Fitting an Antibody to a Putative Gamma-Glutamylcyclotransferase

The site on this putative gamma-glutamylcyclotransferase from Chloroflexota posed a problem of mixed chemistry. Its helices displayed leucine, alanine and tyrosine among charged side chains, while nearby strands offered hydroxyl and backbone groups. An antibody Fv had to cover the nonpolar surface without leaving polar groups buried and unpaired.

Target sequence: MMEKLFAYGTLCDPATQERLLGRTLGAGCPDTLRGYRLSRLRGIHTDYTIVQPQAGSTVSGTRYEVTDEELALLDAYEGEAYQRVSVTLISKTRAWLYCENPRSRFSHHIEPLESN

Starting Fv: VH: QVQLVQSGAEVKKPGASVKVSCKASGYTSKNNMISWVRQAPGQGIEWMGWILLNSGISNYAQKVQGRVTMTTDRSTSTAYMDLRSLRSDDTAVYYCARFRIRRLSDDSFYYILDVWGQGTTVTVSS VL: DVVMTQSPLSLPVTLGQPASISCRSSQSLVDGNGNNFLNWFQQRPGQSPRRLIYKASNRDSGVPDRFSGSGSGTDFTLKISRVEAEDVGFYYCMQSMFIPLTFGGGTKVEIK

All structures and binding effects were computed with a model, not measured. Antibody residues are marked HC (heavy chain) or LC (light chain) and numbered sequentially along each chain; unmarked residues belong to the target.

In the starting model, HC CDR-H3 reached from Arg19 and Leu20 across Tyr77 to Thr10, Tyr48 and Thr49. The other HC loops lay along the helix from Asp68 to Ala76, and LC residues gathered at Arg19. Each variant was made from, and compared with, the best design so far.

LC M97F, in CDR-L3, was computed to be favorable and was kept. Like methionine, phenylalanine packed against Arg19 and hydrogen-bonded to it through the backbone. A flat ring may have suited the arginine better than a flexible chain, although HC Leu104 lost its backbone bond to Tyr48.

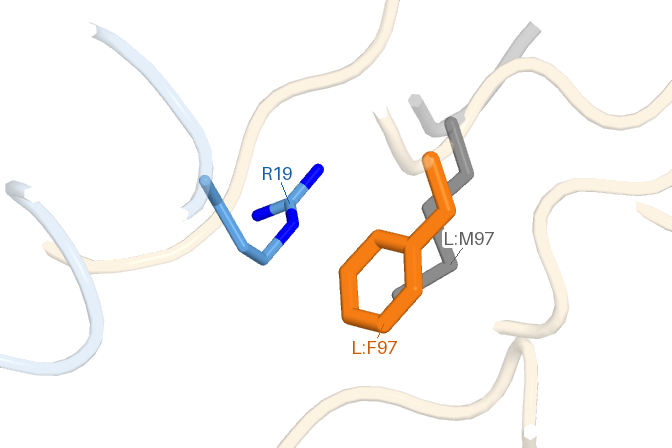
LC M97F beside Arg19, with the old side chain gray, the new one orange and target residues blue, as in the other close-ups. Only one of the repeated predictions is pictured each time, with dashes for its possible hydrogen bonds; only those that persist from model to model count as bonds in the text.

With HC M33L + F109W, predicted binding improved, and both substitutions were carried forward. HC Leu33 in CDR-H1 touched Ala76 as methionine had. In CDR-H3, the larger HC Trp109 still covered Arg19, Leu20 and Tyr77 and also reached Thr16, but lost the backbone bond to Arg19. Neither substitution could be credited alone.

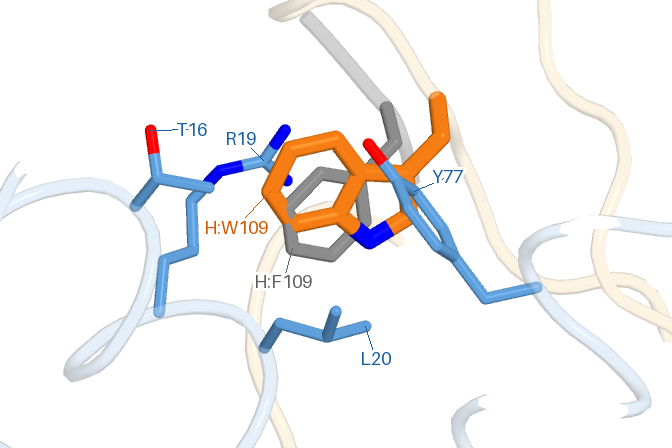
HC F109W with Thr16, Arg19, Leu20 and Tyr77.

HC D106E + LC V30Q left predicted binding essentially unchanged and was not kept. The longer acid preserved the hydrogen bonds to Thr10, Thr49 and Tyr77 and added packing on Thr49, but lost a salt bridge to Arg40. LC position 30 made no lasting contact with either side chain.

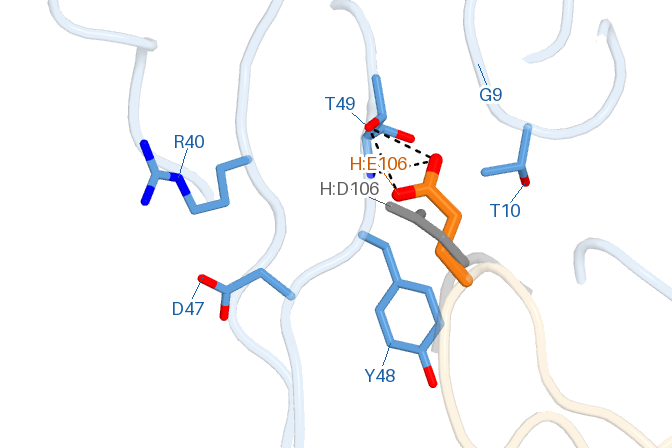
HC D106E with Thr10, Arg40, Tyr48 and Thr49.

The predicted effect of LC F98E was strongly negative, and it was discarded. Phenylalanine had rested against Arg19, whereas glutamate scarcely reached it; the HC Asp106 salt bridge to Arg40 also disappeared. An opposite charge was apparently a poor exchange for a ring, which can lie along an arginine's hydrocarbon stem or flat guanidinium group.

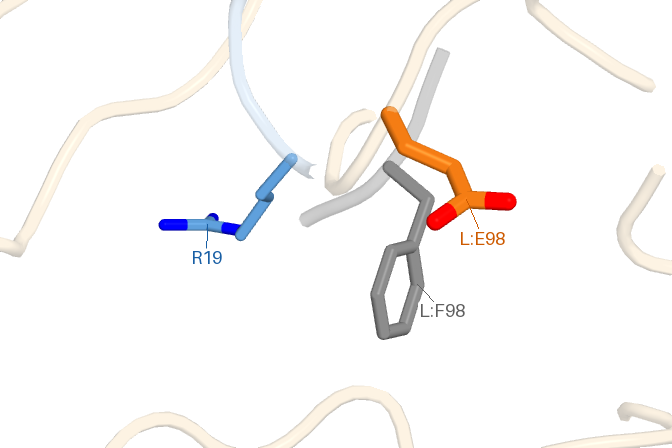
LC F98E beside Arg19.

HC D106E + W109F + Y111F was predicted to be helpful and became the best design so far. HC Glu106 kept bonds to Thr10 and Thr49, though not Tyr77. The restored HC Phe109 gave up Thr16 but regained its backbone bond to Arg19. HC Phe111 settled against Leu20, which tyrosine had only grazed, plausibly because a ring without a hydroxyl suited this nonpolar spot.

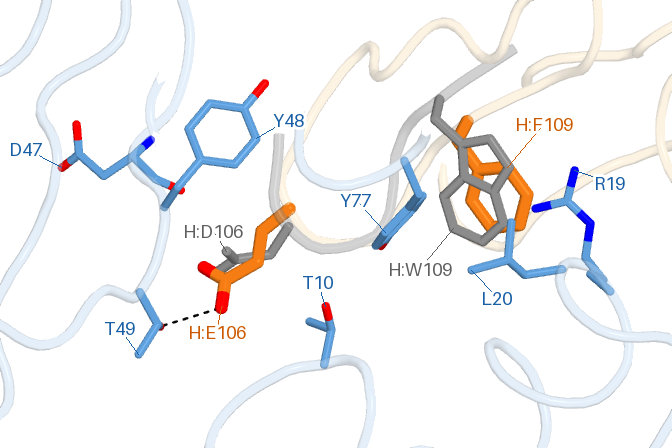
HC D106E + W109F with Thr10, Arg19, Leu20, Tyr48, Thr49 and Tyr77.

Predicted binding fell sharply with HC E106P + F111Y + LC N33D, which was rejected. Proline, lacking both a carboxylate and a backbone NH, lost the bonds to Thr10 and Thr49, although it touched Thr46 and Tyr48 and made a backbone bond to Tyr77. HC Tyr111 exchanged packing on Leu20 for hydrogen bonds to the Arg19 and Leu20 backbone. LC position 33 stayed out of contact, and LC Phe98 slipped off Arg19.

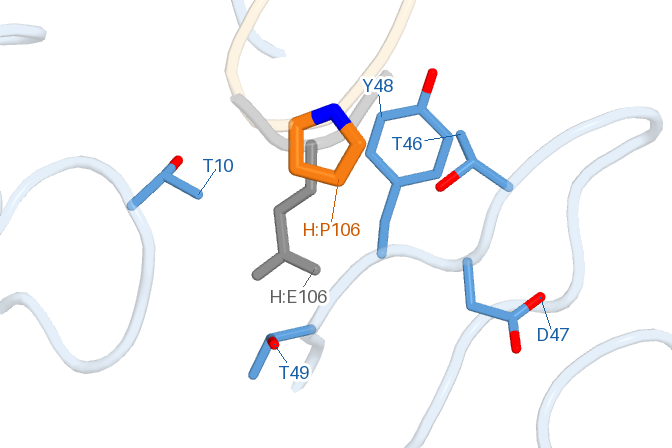
HC E106P with Thr10, Thr46, Tyr48 and Thr49.

HC N31V + E106P + LC F97L was computed to be unfavorable and was dropped. HC Val31 packed on Asp75 and Ala76 but could not reproduce asparagine's bond to the Asp75 backbone, while LC Leu97 retained the Arg19 contacts. Proline kept the backbone bond to Thr10 this time but again lost Thr49. That shared loss suggested a cost, though proline was never tested alone.

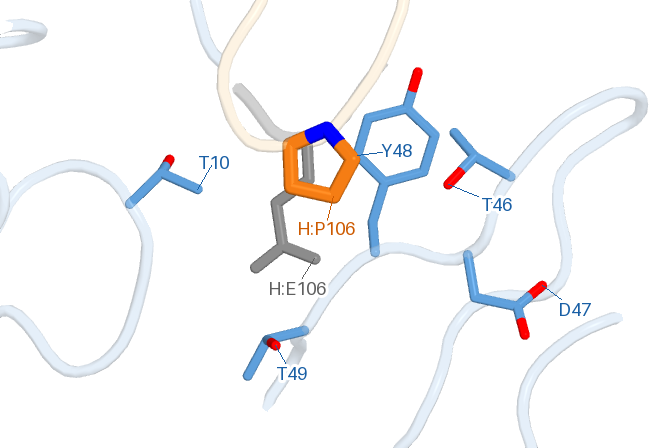
HC E106P with Thr10, Thr46, Tyr48 and Thr49 in this variant.

HC R103H was predicted to be harmless, with no gain, so arginine stayed. The shorter histidine lost the Glu78 salt bridge and the packing on Tyr48, but still packed on Tyr77 and bonded to its backbone. HC Glu106 meanwhile paired with Arg40, possibly compensating. The Glu78 bridge thus appeared dispensable.

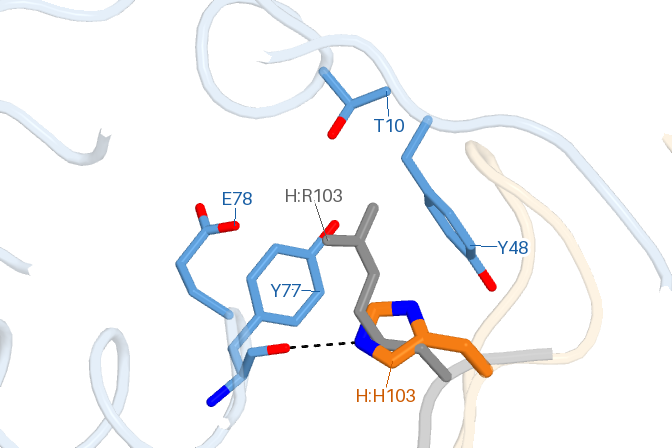
HC R103H with Tyr48, Tyr77 and Glu78.

For HC I34V + L52N + LC F98Y, the predicted effect was neutral, and the variant was set aside. HC position 34 remained out of contact, while HC Asn52 in CDR-H2 bonded to the backbone of Ala72, which leucine had hardly met. LC Tyr98 lay against Arg19 as phenylalanine had, consistent with a ring being what mattered there.

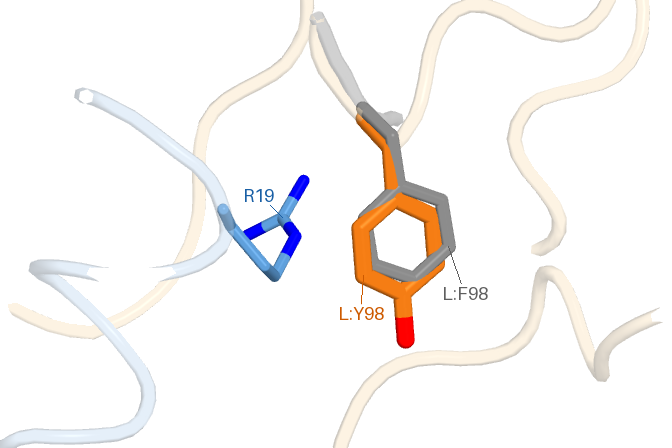
LC F98Y beside Arg19.

HC K30E made little difference to predicted binding and was not adopted. Neither side chain at this CDR-H1 position engaged the target steadily, which probably explained why a charge reversal was tolerated.

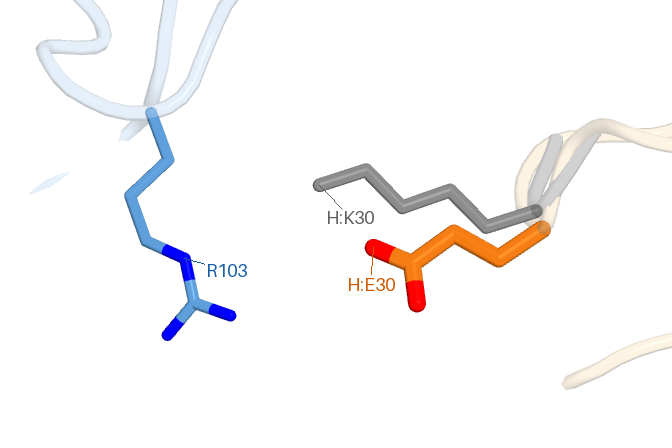
HC K30E with the target's Arg103.

The reversion HC E106D also left predicted binding about the same, and glutamate was retained. Aspartate held Thr10, Tyr48 and Thr49, trading packing on Thr49 for bonds to its backbone and to Tyr77. Either acid served, so the earlier gain from HC D106E + W109F + Y111F probably came from the aromatic substitutions.

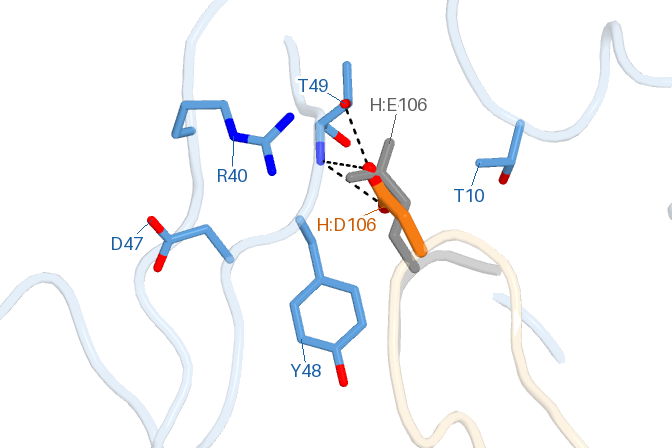
HC E106D with Thr10, Arg40, Tyr48 and Thr49.

HC R102E + I112V + LC N33H was computed to be neutral and was passed over. None of these positions touched the target consistently before or after, although two lay in CDR-H3. HC Asp107 gained contact with Thr10 without evident benefit.

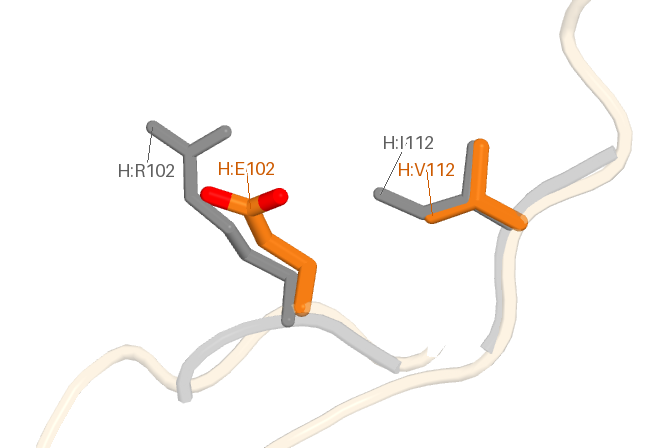
HC R102E + I112V, with no target residue near enough to be drawn.

The predicted effect of HC N32D + LC N33H + P100N was positive, and all three were kept. These positions, in CDR-H1, CDR-L1 and CDR-L3, had no steady target contacts before or after, so direct interactions did not explain the gain. Elsewhere, HC Ile57 met Ala72, HC Glu106 paired with Arg40 and HC Asp107 packed on Thr10, perhaps reflecting a shift in the loops.

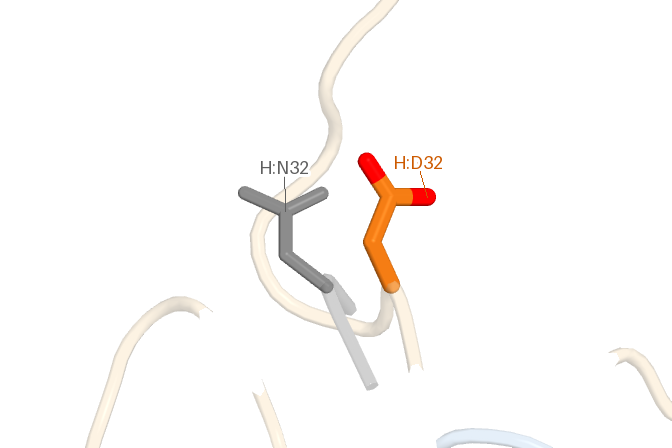
HC N32D, with no target residue near enough to be drawn.

HC D107E + F111I + LC F98P was predicted to be very harmful and was rejected. HC Glu107 only brushed Thr10 and Thr16, HC Ile111 no longer reached Leu20, and LC Pro98 largely left Arg19. HC Glu106 also lost its bonds to Thr10 and Arg40. Removing both rings was a plausible cause, and new Arg19 contacts from LC Phe37 and LC Ser96 did not make up the loss.

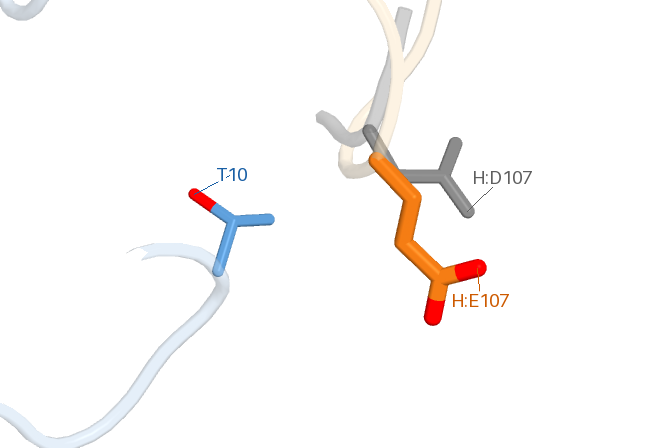
HC D107E beside Thr10.

With HC I101Y + R103Q + F111L, predicted binding was greatly reduced, and the variant was discarded. No reliable pose emerged, so its contacts were unknown. HC Ile101 had fitted against Leu73, Ala76 and Tyr77, where tyrosine may have been too bulky, but the residues holding Glu78 and Leu20 had been replaced as well.

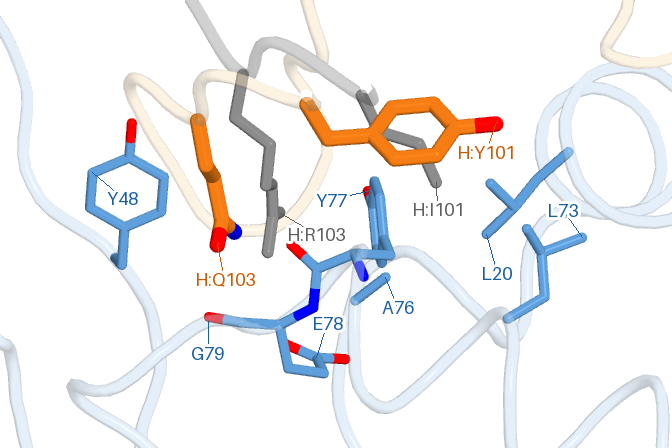
HC I101Y + R103Q laid onto the earlier design's pose, with Leu20, Tyr48, Leu73, Ala76, Tyr77 and Glu78.

HC I101F + R103L + LC D31G was computed to be strongly unfavorable and was not kept. HC Phe101 stayed on Ala76 and Tyr77 but exchanged Leu73 for Leu20. HC Leu103 lost arginine's polar bonds and scarcely met Tyr48 or Tyr77, and LC Gly31 gave up a marginal Arg19 contact. HC Asn31 also left Asp75, suggesting that the fit along the helix had been disturbed, though no single cause was isolated.

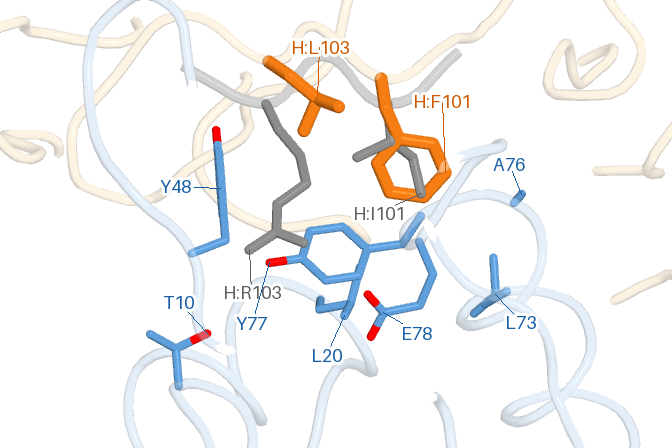
HC I101F + R103L with Leu20, Tyr48, Leu73, Ala76, Tyr77 and Glu78.

The best design overall carried HC N32D + M33L + D106E + Y111F and LC N33H + M97F + P100N. Its predicted binding was far better than that of the starting Fv, and its interface was modelled with confidence.

Final Fv: VH: QVQLVQSGAEVKKPGASVKVSCKASGYTSKNDLISWVRQAPGQGIEWMGWILLNSGISNYAQKVQGRVTMTTDRSTSTAYMDLRSLRSDDTAVYYCARFRIRRLSEDSFYFILDVWGQGTTVTVSS VL: DVVMTQSPLSLPVTLGQPASISCRSSQSLVDGHGNNFLNWFQQRPGQSPRRLIYKASNRDSGVPDRFSGSGSGTDFTLKISRVEAEDVGFYYCMQSFFINLTFGGGTKVEIK

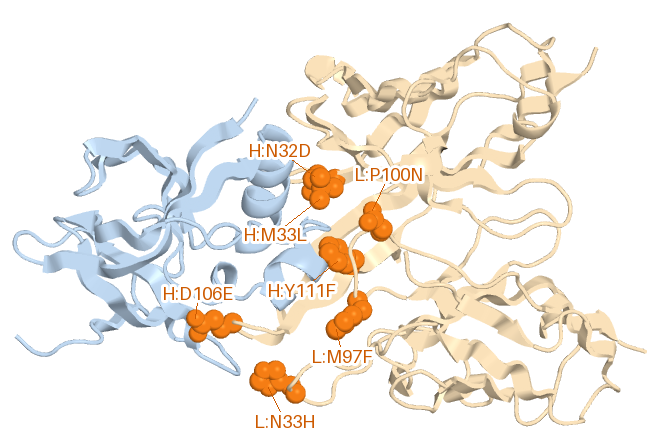
The final complex, with the target pale blue, the antibody pale orange and side chains that differ from the start as orange spheres.

The predictions favored aromatic cover for Arg19 and Leu20: phenylalanine at LC 97 and HC 111, phenylalanine or tyrosine at LC 98, and phenylalanine or tryptophan at HC 109. They favored either acid at HC 106, facing Thr10, Thr49 and Arg40, and a side chain at HC 103 able both to pack on Tyr77 and to hydrogen-bond to it. Along the helix from Glu69 to Tyr77, the preferred design retained HC Asn31, HC Trp50, HC Ile57 and the compact HC Ile101. The clearest substitution to avoid was glutamate in place of the LC 98 ring. Proline at HC 106 or LC 98, aliphatic residues at HC 111 and rings at HC 101 also accompanied poorer predicted binding, though only in combination with other substitutions.